Shaping a nanobody against tRNA 2-thiouridine synthesizing protein E

The target is tRNA 2-thiouridine synthesizing protein E from Paucidesulfovibrio: MATVEFNGKSFEVDEDGFLQSFDGWNPDWVEYVKEQEGIAEITDDHQKVIEFLQDYYKKNGIAPMVRILSKVTGFKLKQIYELFPSGPGKGACKMAGLPKPTGCV

The starting binder, a nanobody numbered sequentially along its chain: QVQLQESGGGLVQAGGSLRLTCALSERPRYINVLGWFRQPPGKEREFVASLRVYLGIEHYTDSVKGRFTISRDNAENTLYLQMNSLKTEDTAVYYCAASWLAGTRTVSEYNYWGQGTQVTVSS

Structure prediction before any mutation:
Amino acid sequence: MATVEFNGKSFEVDEDGFLQSFDGWNPDWVEYVKEQEGIAEITDDHQKVIEFLQDYYKKNGIAPMVRILSKVTGFKLKQIYELFPSGPGKGACKMAGLPKPTGCV
Amino acid sequence: QVQLQESGGGLVQAGGSLRLTCALSERPRYINVLGWFRQPPGKEREFVASLRVYLGIEHYTDSVKGRFTISRDNAENTLYLQMNSLKTEDTAVYYCAASWLAGTRTVSEYNYWGQGTQVTVSS
Repeated sequence: MATVEFNGKSFEVDEDGFLQSFDGWNPDWVEYVKEQEGIAEITDDHQKVIEFLQDYYKKNGIAPMVRILSKVTGFKLKQIYELFPSGPGKGACKMAGLPKPTGCV
Repeated sequence: QVQLQESGGGLVQAGGSLRLTCALSERPRYINVLGWFRQPPGKEREFVASLRVYLGIEHYTDSVKGRFTISRDNAENTLYLQMNSLKTEDTAVYYCAASWLAGTRTVSEYNYWGQGTQVTVSS
């Protein structure tokens, strides 16, 4: 298991850089992943995606499929890649603090 | 660090209305949930309502459904609670709260709290 240090915070991550536990998520995790993704600014659109992913995960225990993410947020897959360069799984779900997904490709 | 300040409380007769305001010192980074709680005399602080900031989803405790409305003004960093058809059992100190985690209806899940504003409903 690996540890990431960022802004004086320690985050435990898996081999692919995902948080080991959602309970370890805080705003500095968003800043860390923002830097890893090369995102200049976290906008309201980014936060809408993060809010939905976290809400869905807390209710269902798994990440949503991309079709569900797109339907609820109104963002098509192309728009999700524009917001999160590594896509819905390695980008958005990672930033939201979800574990490595099986459903968010 | 975001700071929350409630206002708009006071004395009102049963059947009346009040609108509570919660001023946030800045637009909170990565806040997903805004909420209202209340503490009736001699009781524990209890959930009243919450708002998903970006999805716009509202949740209410059963006793206030249809009477209370949570809303916000993003441009002014302000959360509101419109309270209509007030009952004496609505008497409490009302608190606004914010959380960076989704899906919160319990006190322990909120990260930031206001100081509270007293609402007194007389018969």

All structures and binding outcomes here are computed, not measured.

Q: The binder's Arg52, in CDR2, rests against target Glu51 and forms a salt bridge with target Asp55. How would predicted binding shift with R52I?

A: It would probably not shift. Isoleucine touches both acids without pairing with either, so the salt bridge seems dispensable. The starting design stays.

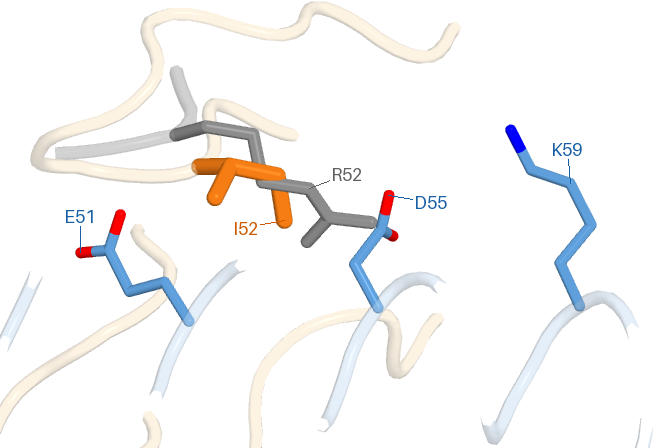
R52I beside target Glu51 and Asp55, with the old side chain gray, the new one orange and target residues blue. Only one of the repeated predictions is pictured each time, with dashes for its possible hydrogen bonds; some don't hold up in repeat predictions, and the text doesn't count them.

Q: Binder Leu101, in CDR3, packs against target Phe22 and Trp25. Does L101I favour predicted binding or disfavour it?

A: Neither, it seems. Isoleucine loses Trp25 but keeps Phe22, which may be enough hydrophobic contact to hold level. It is not kept.

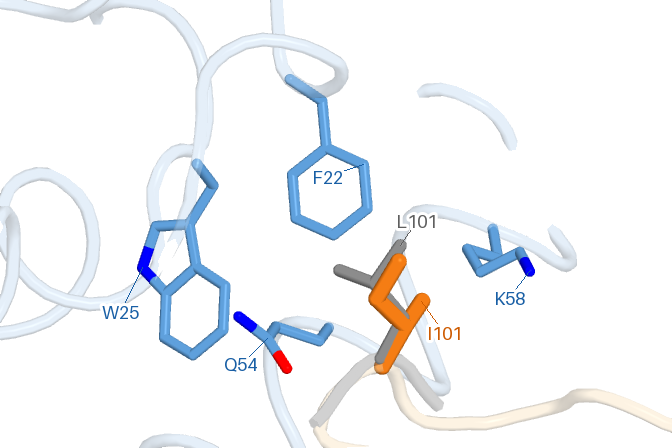
L101I with target Phe22 and Trp25.

Q: Binder Arg27, in CDR1, makes a salt bridge with target Asp44. Is R27K predicted to be harmful or helpful?

A: Neither, apparently. Lysine finds no lasting partner, which suggests the bridge adds little. Arginine stays.

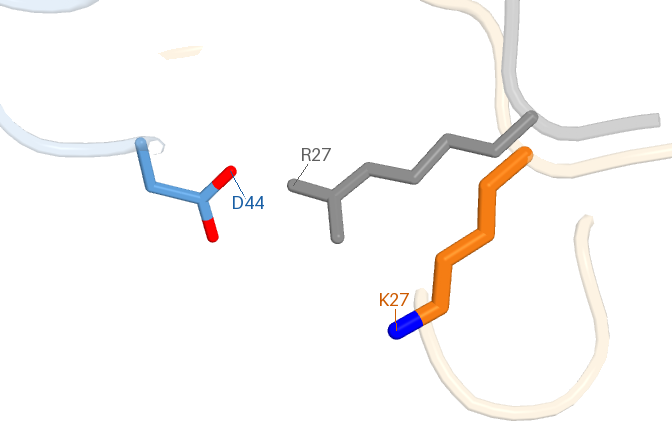
R27K with target Asp44.

Q: In CDR2, binder Tyr54 lies along target Asp44, Gln47, Lys48 and Glu51 and hydrogen-bonds to Gln47. Binder Leu55 touches target Lys48, Glu51 and Phe52, and both backbones bond to Glu51. What would Y54L/L55M do to predicted binding?

A: It would likely weaken. Leu54 keeps some packing, but Met55 only grazes the target, and the backbone bonds from binder residues 53 to 55 to Glu51 all vanish. The loop seems to lose its seating, though neither mutation can be singled out. Both are dropped.

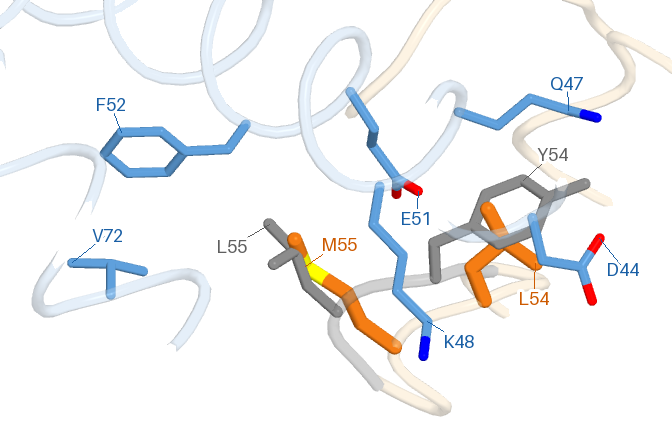
Y54L/L55M with target Asp44, Gln47, Lys48, Glu51 and Phe52.

Q: In CDR3, binder Trp100 covers target Trp25, Asn26 and Pro27, while Leu101 meets target Phe22 and Trp25. Does the prediction favour W100F/L101M or disfavour it?

A: It favours it. Phe100 keeps Trp25 and Pro27, and Met101 keeps both aromatic partners. Binder Ala102 now reaches target Glu51, and Gly103 gains a backbone bond to target Asp55, although bonds elsewhere are lost. The loop may settle more comfortably, but the credit belongs to the pair. This becomes the best design so far.

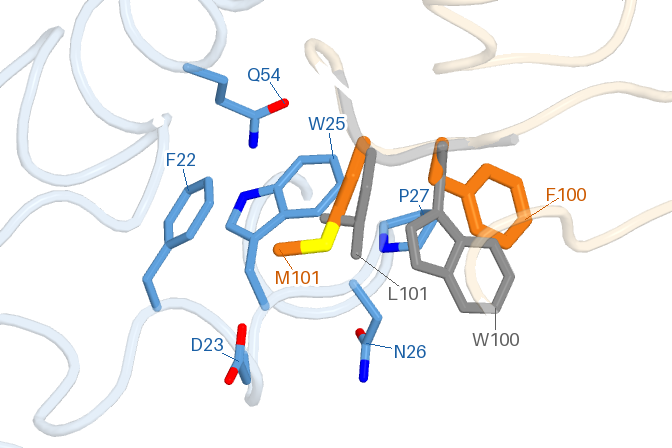
W100F/L101M with target Phe22, Trp25, Asn26 and Pro27.

Q: Binder Ala102 sits against target Glu51, Gln54 and Asp55, its backbone bonded to Gln54. Is A102Q expected to harm or help?

A: To harm, apparently. Glutamine bonds to Gln54 and reaches target Phe22 and Lys58, but leaves Glu51 and Asp55, and binder Gly103 loses its bond to Asp55. A small residue probably lets the loop lie closer to the helix. Alanine stays.

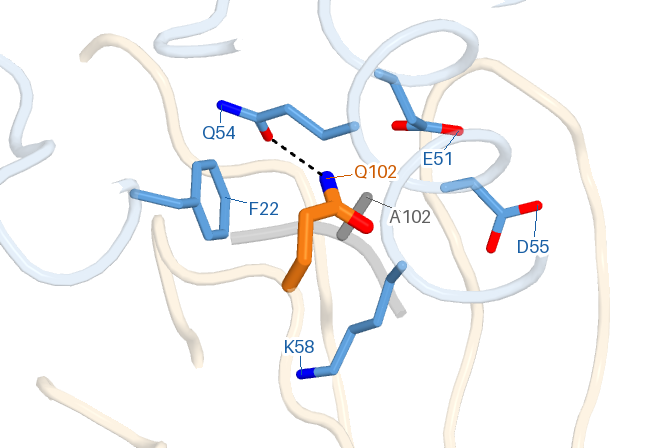
A102Q with target Phe22, Glu51, Gln54, Asp55 and Lys58.

Q: Binder Met101 leans on target Phe22 and Trp25. How would predicted binding shift with M101H?

A: It would likely weaken greatly. Histidine makes no stable contact, and neighbouring Ala102 loses its hold on target Glu51 and Gln54. This aromatic patch seems to need a greasy side chain, as leucine, isoleucine and methionine all are. Methionine stays.

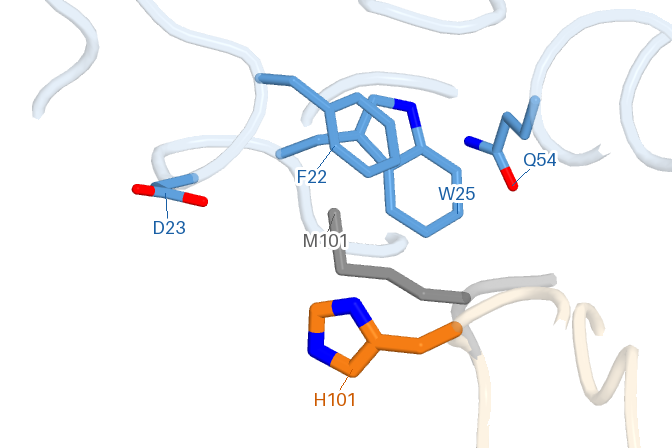
M101H with target Phe22 and Trp25.

Q: Binder Leu55 packs against target Lys48, Glu51 and Phe52, with a backbone bond to Glu51. Does L55Y favour modelled binding or disfavour it?

A: It disfavours it. Tyrosine bonds to the backbone of Lys48 but loses Phe52, and binder residues 53 to 55 again lose their backbone bonds to Glu51. The larger ring probably displaces the loop. Leucine stays.

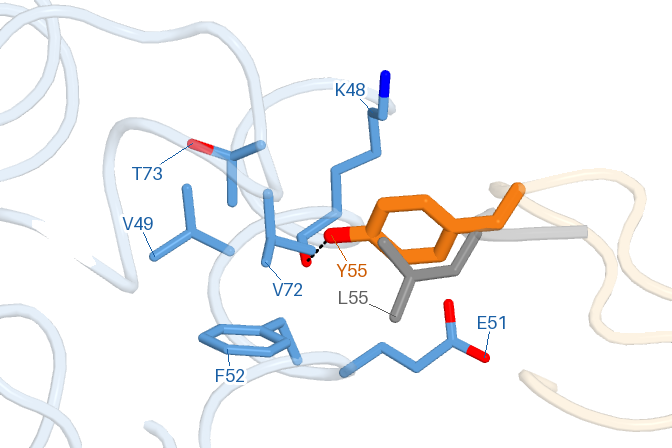
L55Y with target Lys48, Glu51 and Phe52.

Q: Binder Asn32, in CDR1, touches target Glu51. Is N32L harmful or helpful in the prediction?

A: Helpful, apparently. Leucine touches the same residue, so the contacts explain little. A nonpolar side chain may be easier to bury against the carbon stem of Glu51 than an amide is. N32L joins W100F/L101M in the best design so far.

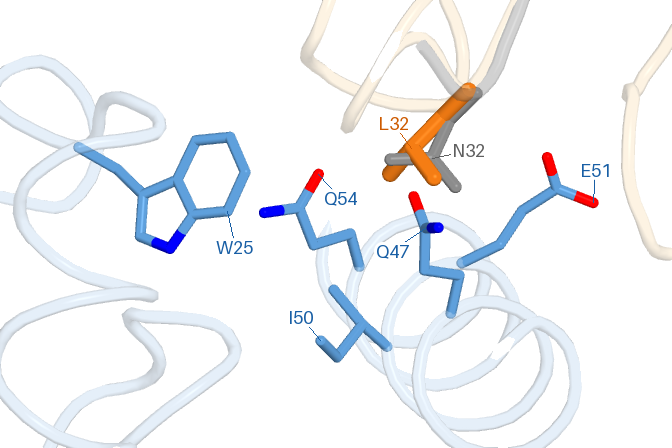
N32L with target Trp25, Gln47, Ile50, Glu51 and Gln54.

Q: Binder Tyr54 spans target Asp44, Gln47, Lys48 and Glu51, bonding to Gln47 and, through its backbone, to Glu51. What would Y54N do to predicted binding?

A: It would probably weaken sharply. Asparagine bonds to Glu51 but packs only on Gln47 and Lys48, and binder Val53 loses its backbone bond to Glu51. A short polar group seems unable to replace the ring's broad surface. Tyrosine stays.

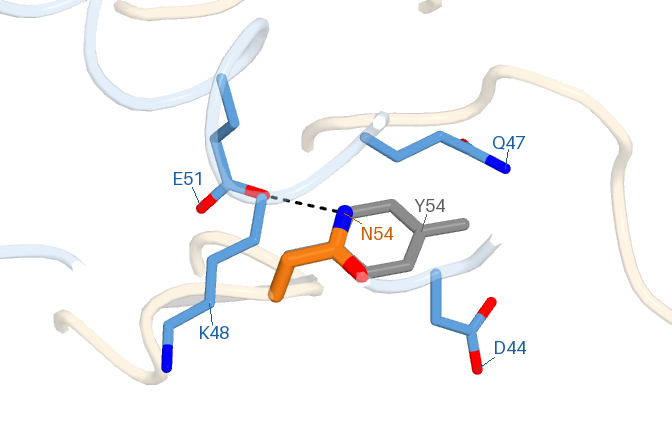
Y54N with target Asp44, Gln47, Lys48 and Glu51.

Q: The same Tyr54 ring touches two target acids, Asp44 and Glu51. Does Y54R favour predicted binding or disfavour it?

A: It strongly disfavours it. Arginine forms a salt bridge with Asp44 and keeps the bonds to Gln47 and Glu51, yet its packing shrinks to Gln47 and Lys48. Covering this stretch of helix appears to matter more than matching charge. The mutant is set aside.

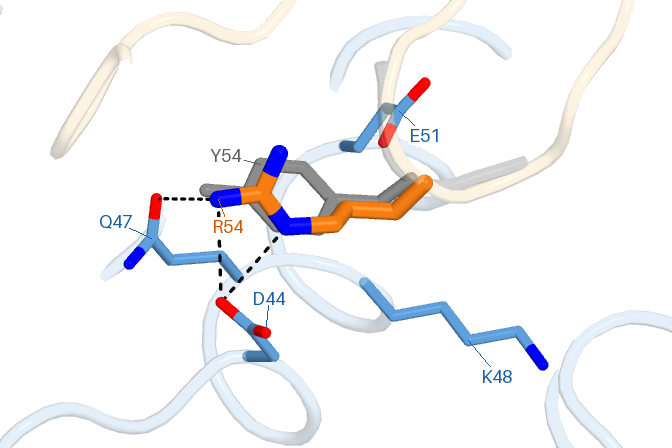
Y54R with target Asp44, Gln47, Lys48 and Glu51.

Q: Binder Arg27 still pairs with target Asp44. Is R27E predicted to be harmful or helpful?

A: Neither, apparently. Like lysine, glutamate makes no lasting contact. Since even reversing the charge is tolerated, this position probably contributes little. Arginine stays.

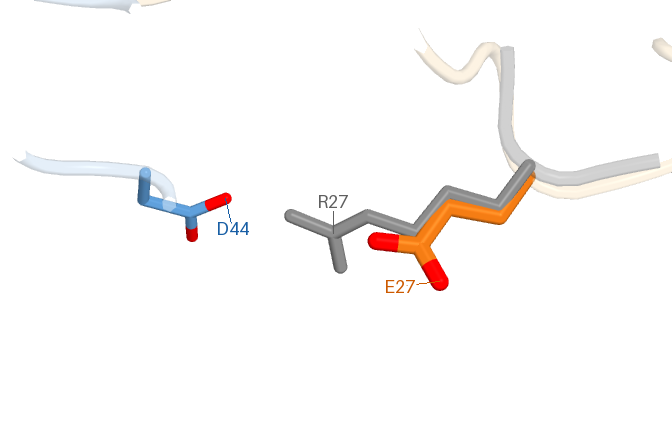
R27E with target Asp44.

Q: In the best design so far, binder Phe100 rests on target Trp25, Asn26 and Pro27. How would predicted binding shift with F100L?

A: It would probably not shift. Leucine retains only Pro27, so an aromatic ring seems optional here. The mutation is not kept.

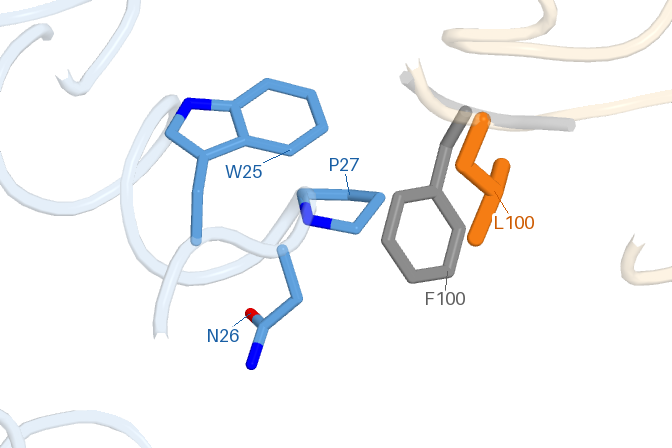
F100L with target Trp25, Asn26 and Pro27.

Q: Besides laying its ring along the target helix, binder Tyr54 bonds to target Glu51 through its backbone. Does the prediction favour Y54P or disfavour it?

A: It heavily disfavours it. The mutant cannot be placed on the target with confidence, so its contacts are unknown. Proline lacks both the aromatic ring and a backbone NH, and may also distort the loop. Tyrosine stays.

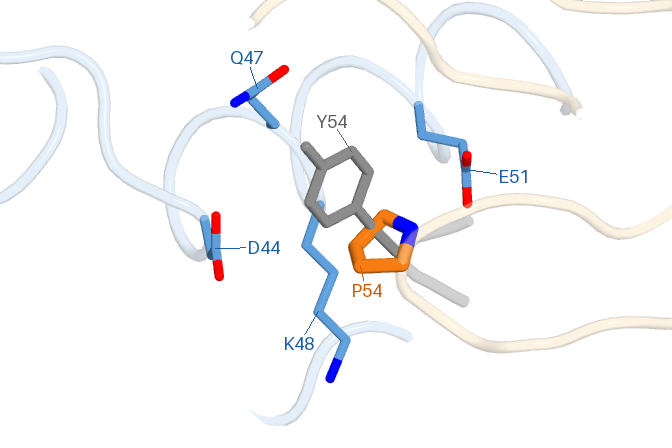
Y54P laid onto the earlier design's pose, with target Asp44, Gln47, Lys48 and Glu51.

Q: Binder Phe100 contacts target Trp25, Asn26 and Pro27. Is F100W, a return to the starting residue, expected to harm or help?

A: Neither, apparently. Tryptophan covers the same residues and adds a bond to the backbone of Trp25, to no clear benefit. This hints that L101M drove the earlier paired gain, although position 32 has changed since. Phenylalanine stays.

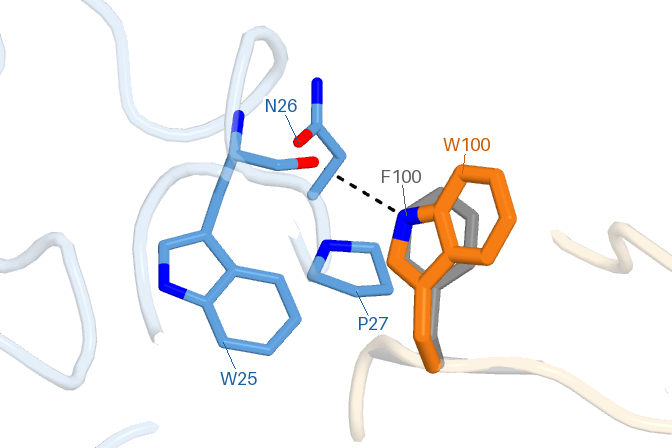
F100W with target Trp25, Asn26 and Pro27.

Q: Binder Leu32 packs against target Glu51, while Gly103 in CDR3 only brushes target Asp55 and Lys58. What would L32F/G103E do to predicted binding?

A: It would likely weaken. Phe32 adds contacts with target Trp25, Gln47 and Ile50, but binder Met101 loses Trp25. Glu103 touches Lys58 while bringing its negative charge close to Asp55. Crowding, repulsion or both could be responsible. Neither mutation is kept.

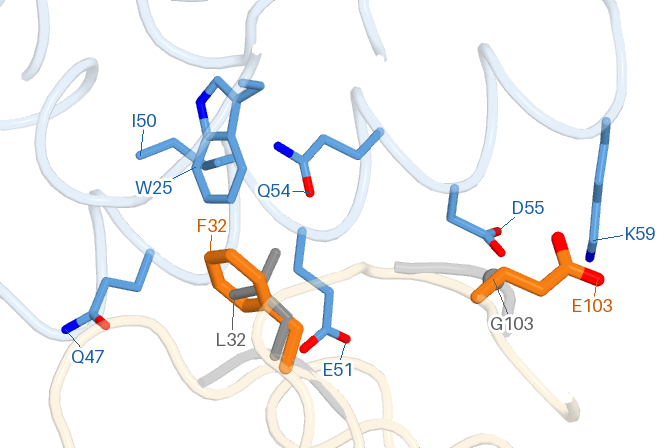
L32F/G103E with target Trp25, Gln47, Ile50, Glu51 and Asp55.

Q: Binder Val53, in CDR2, bonds to target Glu51 through its backbone. Does V53G favour modelled binding or disfavour it?

A: It strongly disfavours it. Glycine loses that bond and scarcely meets Glu51. Valine's branched side chain probably holds the loop in the shape the bond requires. Valine stays.

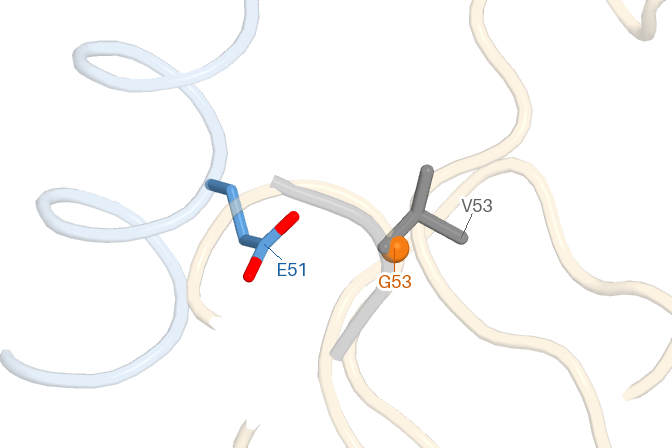
V53G with target Glu51.

Q: Binder Ile31, in CDR1, has only glancing contact with target Gln47. Is I31R harmful or helpful in the prediction?

A: Very harmful, apparently. Arginine bonds to target Gln47 and Gln54 and touches Glu51. However, binder Tyr30 loses its packing on target Ile42 and its backbone bond to Gln47, and binder Leu32 comes off Glu51. Isoleucine may act mainly by positioning its neighbours, and it stays.

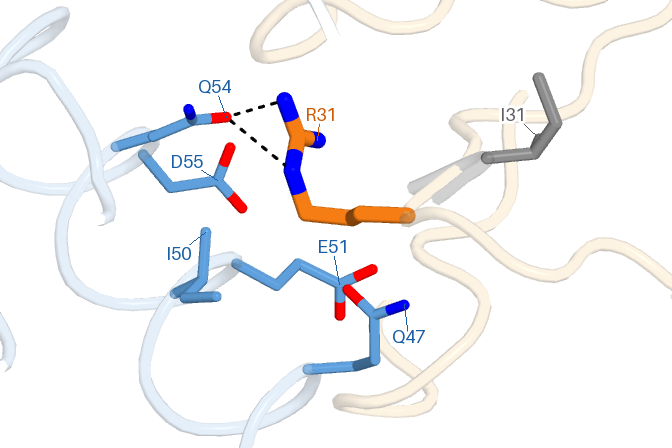
I31R with target Gln47, Ile50, Glu51 and Gln54.

Q: Binder Arg52 lies against target Glu51 and pairs with target Asp55. How would predicted binding shift with R52S?

A: It would probably strengthen. Serine gives up the salt bridge and hydrogen-bonds to Glu51. Binder Leu32 now reaches target Ile50, and Tyr54 gains a bond to target Asp44. Isoleucine here made no difference, so the gain probably reflects serine's small size or its hydroxyl, beyond simply removing arginine. This becomes the best design so far.

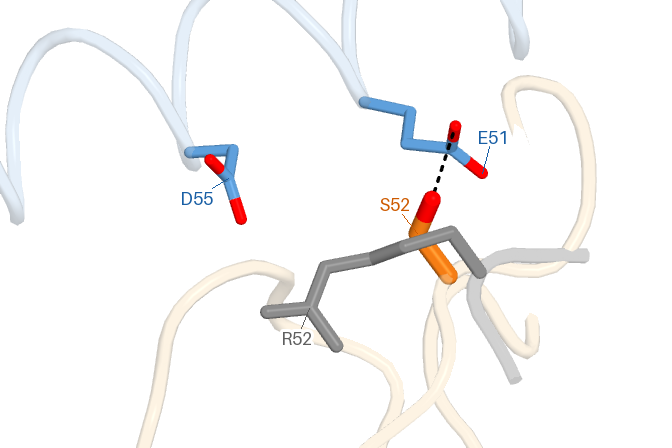
R52S with target Glu51 and Asp55.

The best design overall carries N32L/R52S/W100F/L101M. Its modelled interface is confident, and it is predicted to bind far better than the start.

Its sequence is: QVQLQESGGGLVQAGGSLRLTCALSERPRYILVLGWFRQPPGKEREFVASLSVYLGIEHYTDSVKGRFTISRDNAENTLYLQMNSLKTEDTAVYYCAASFMAGTRTVSEYNYWGQGTQVTVSS

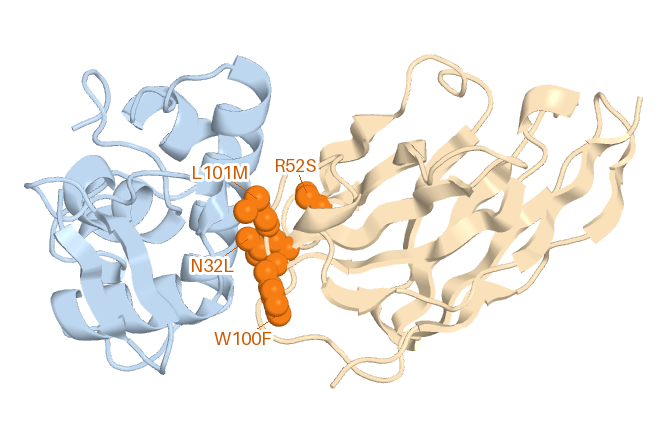
The final complex, with the target pale blue, the binder pale orange and side chains that differ from the start as orange spheres.

The predictions favour a binder that fits closely along the target helix from Asp44 to Lys58, with Glu51 as its anchor. In CDR2, that means a small hydrogen-bonding serine at 52, valine to shape the loop at 53, tyrosine's broad ring at 54 and a compact, nonpolar leucine at 55. The backbone of those last three residues bonds to target Glu51.

In CDR1, the predictions favour leucine at 32 and keeping Ile31. Tyr30, never mutated, packs against target Pro27, Val30, Glu31, Ile42 and Gln47. In CDR3, they favour a hydrophobic residue at 101 against target Phe22 and Trp25, with methionine in the best design, and a small alanine at 102. Position 100 accepts leucine, phenylalanine or tryptophan, and position 27 tolerates either charge.

The predictions weigh against replacing Tyr54, or placing glycine at 53, arginine at 31, histidine at 101 or bulkier residues at 55 and 102. Although this target surface has many acidic residues, packing and well-placed hydrogen bonds appear to count for more than salt bridges.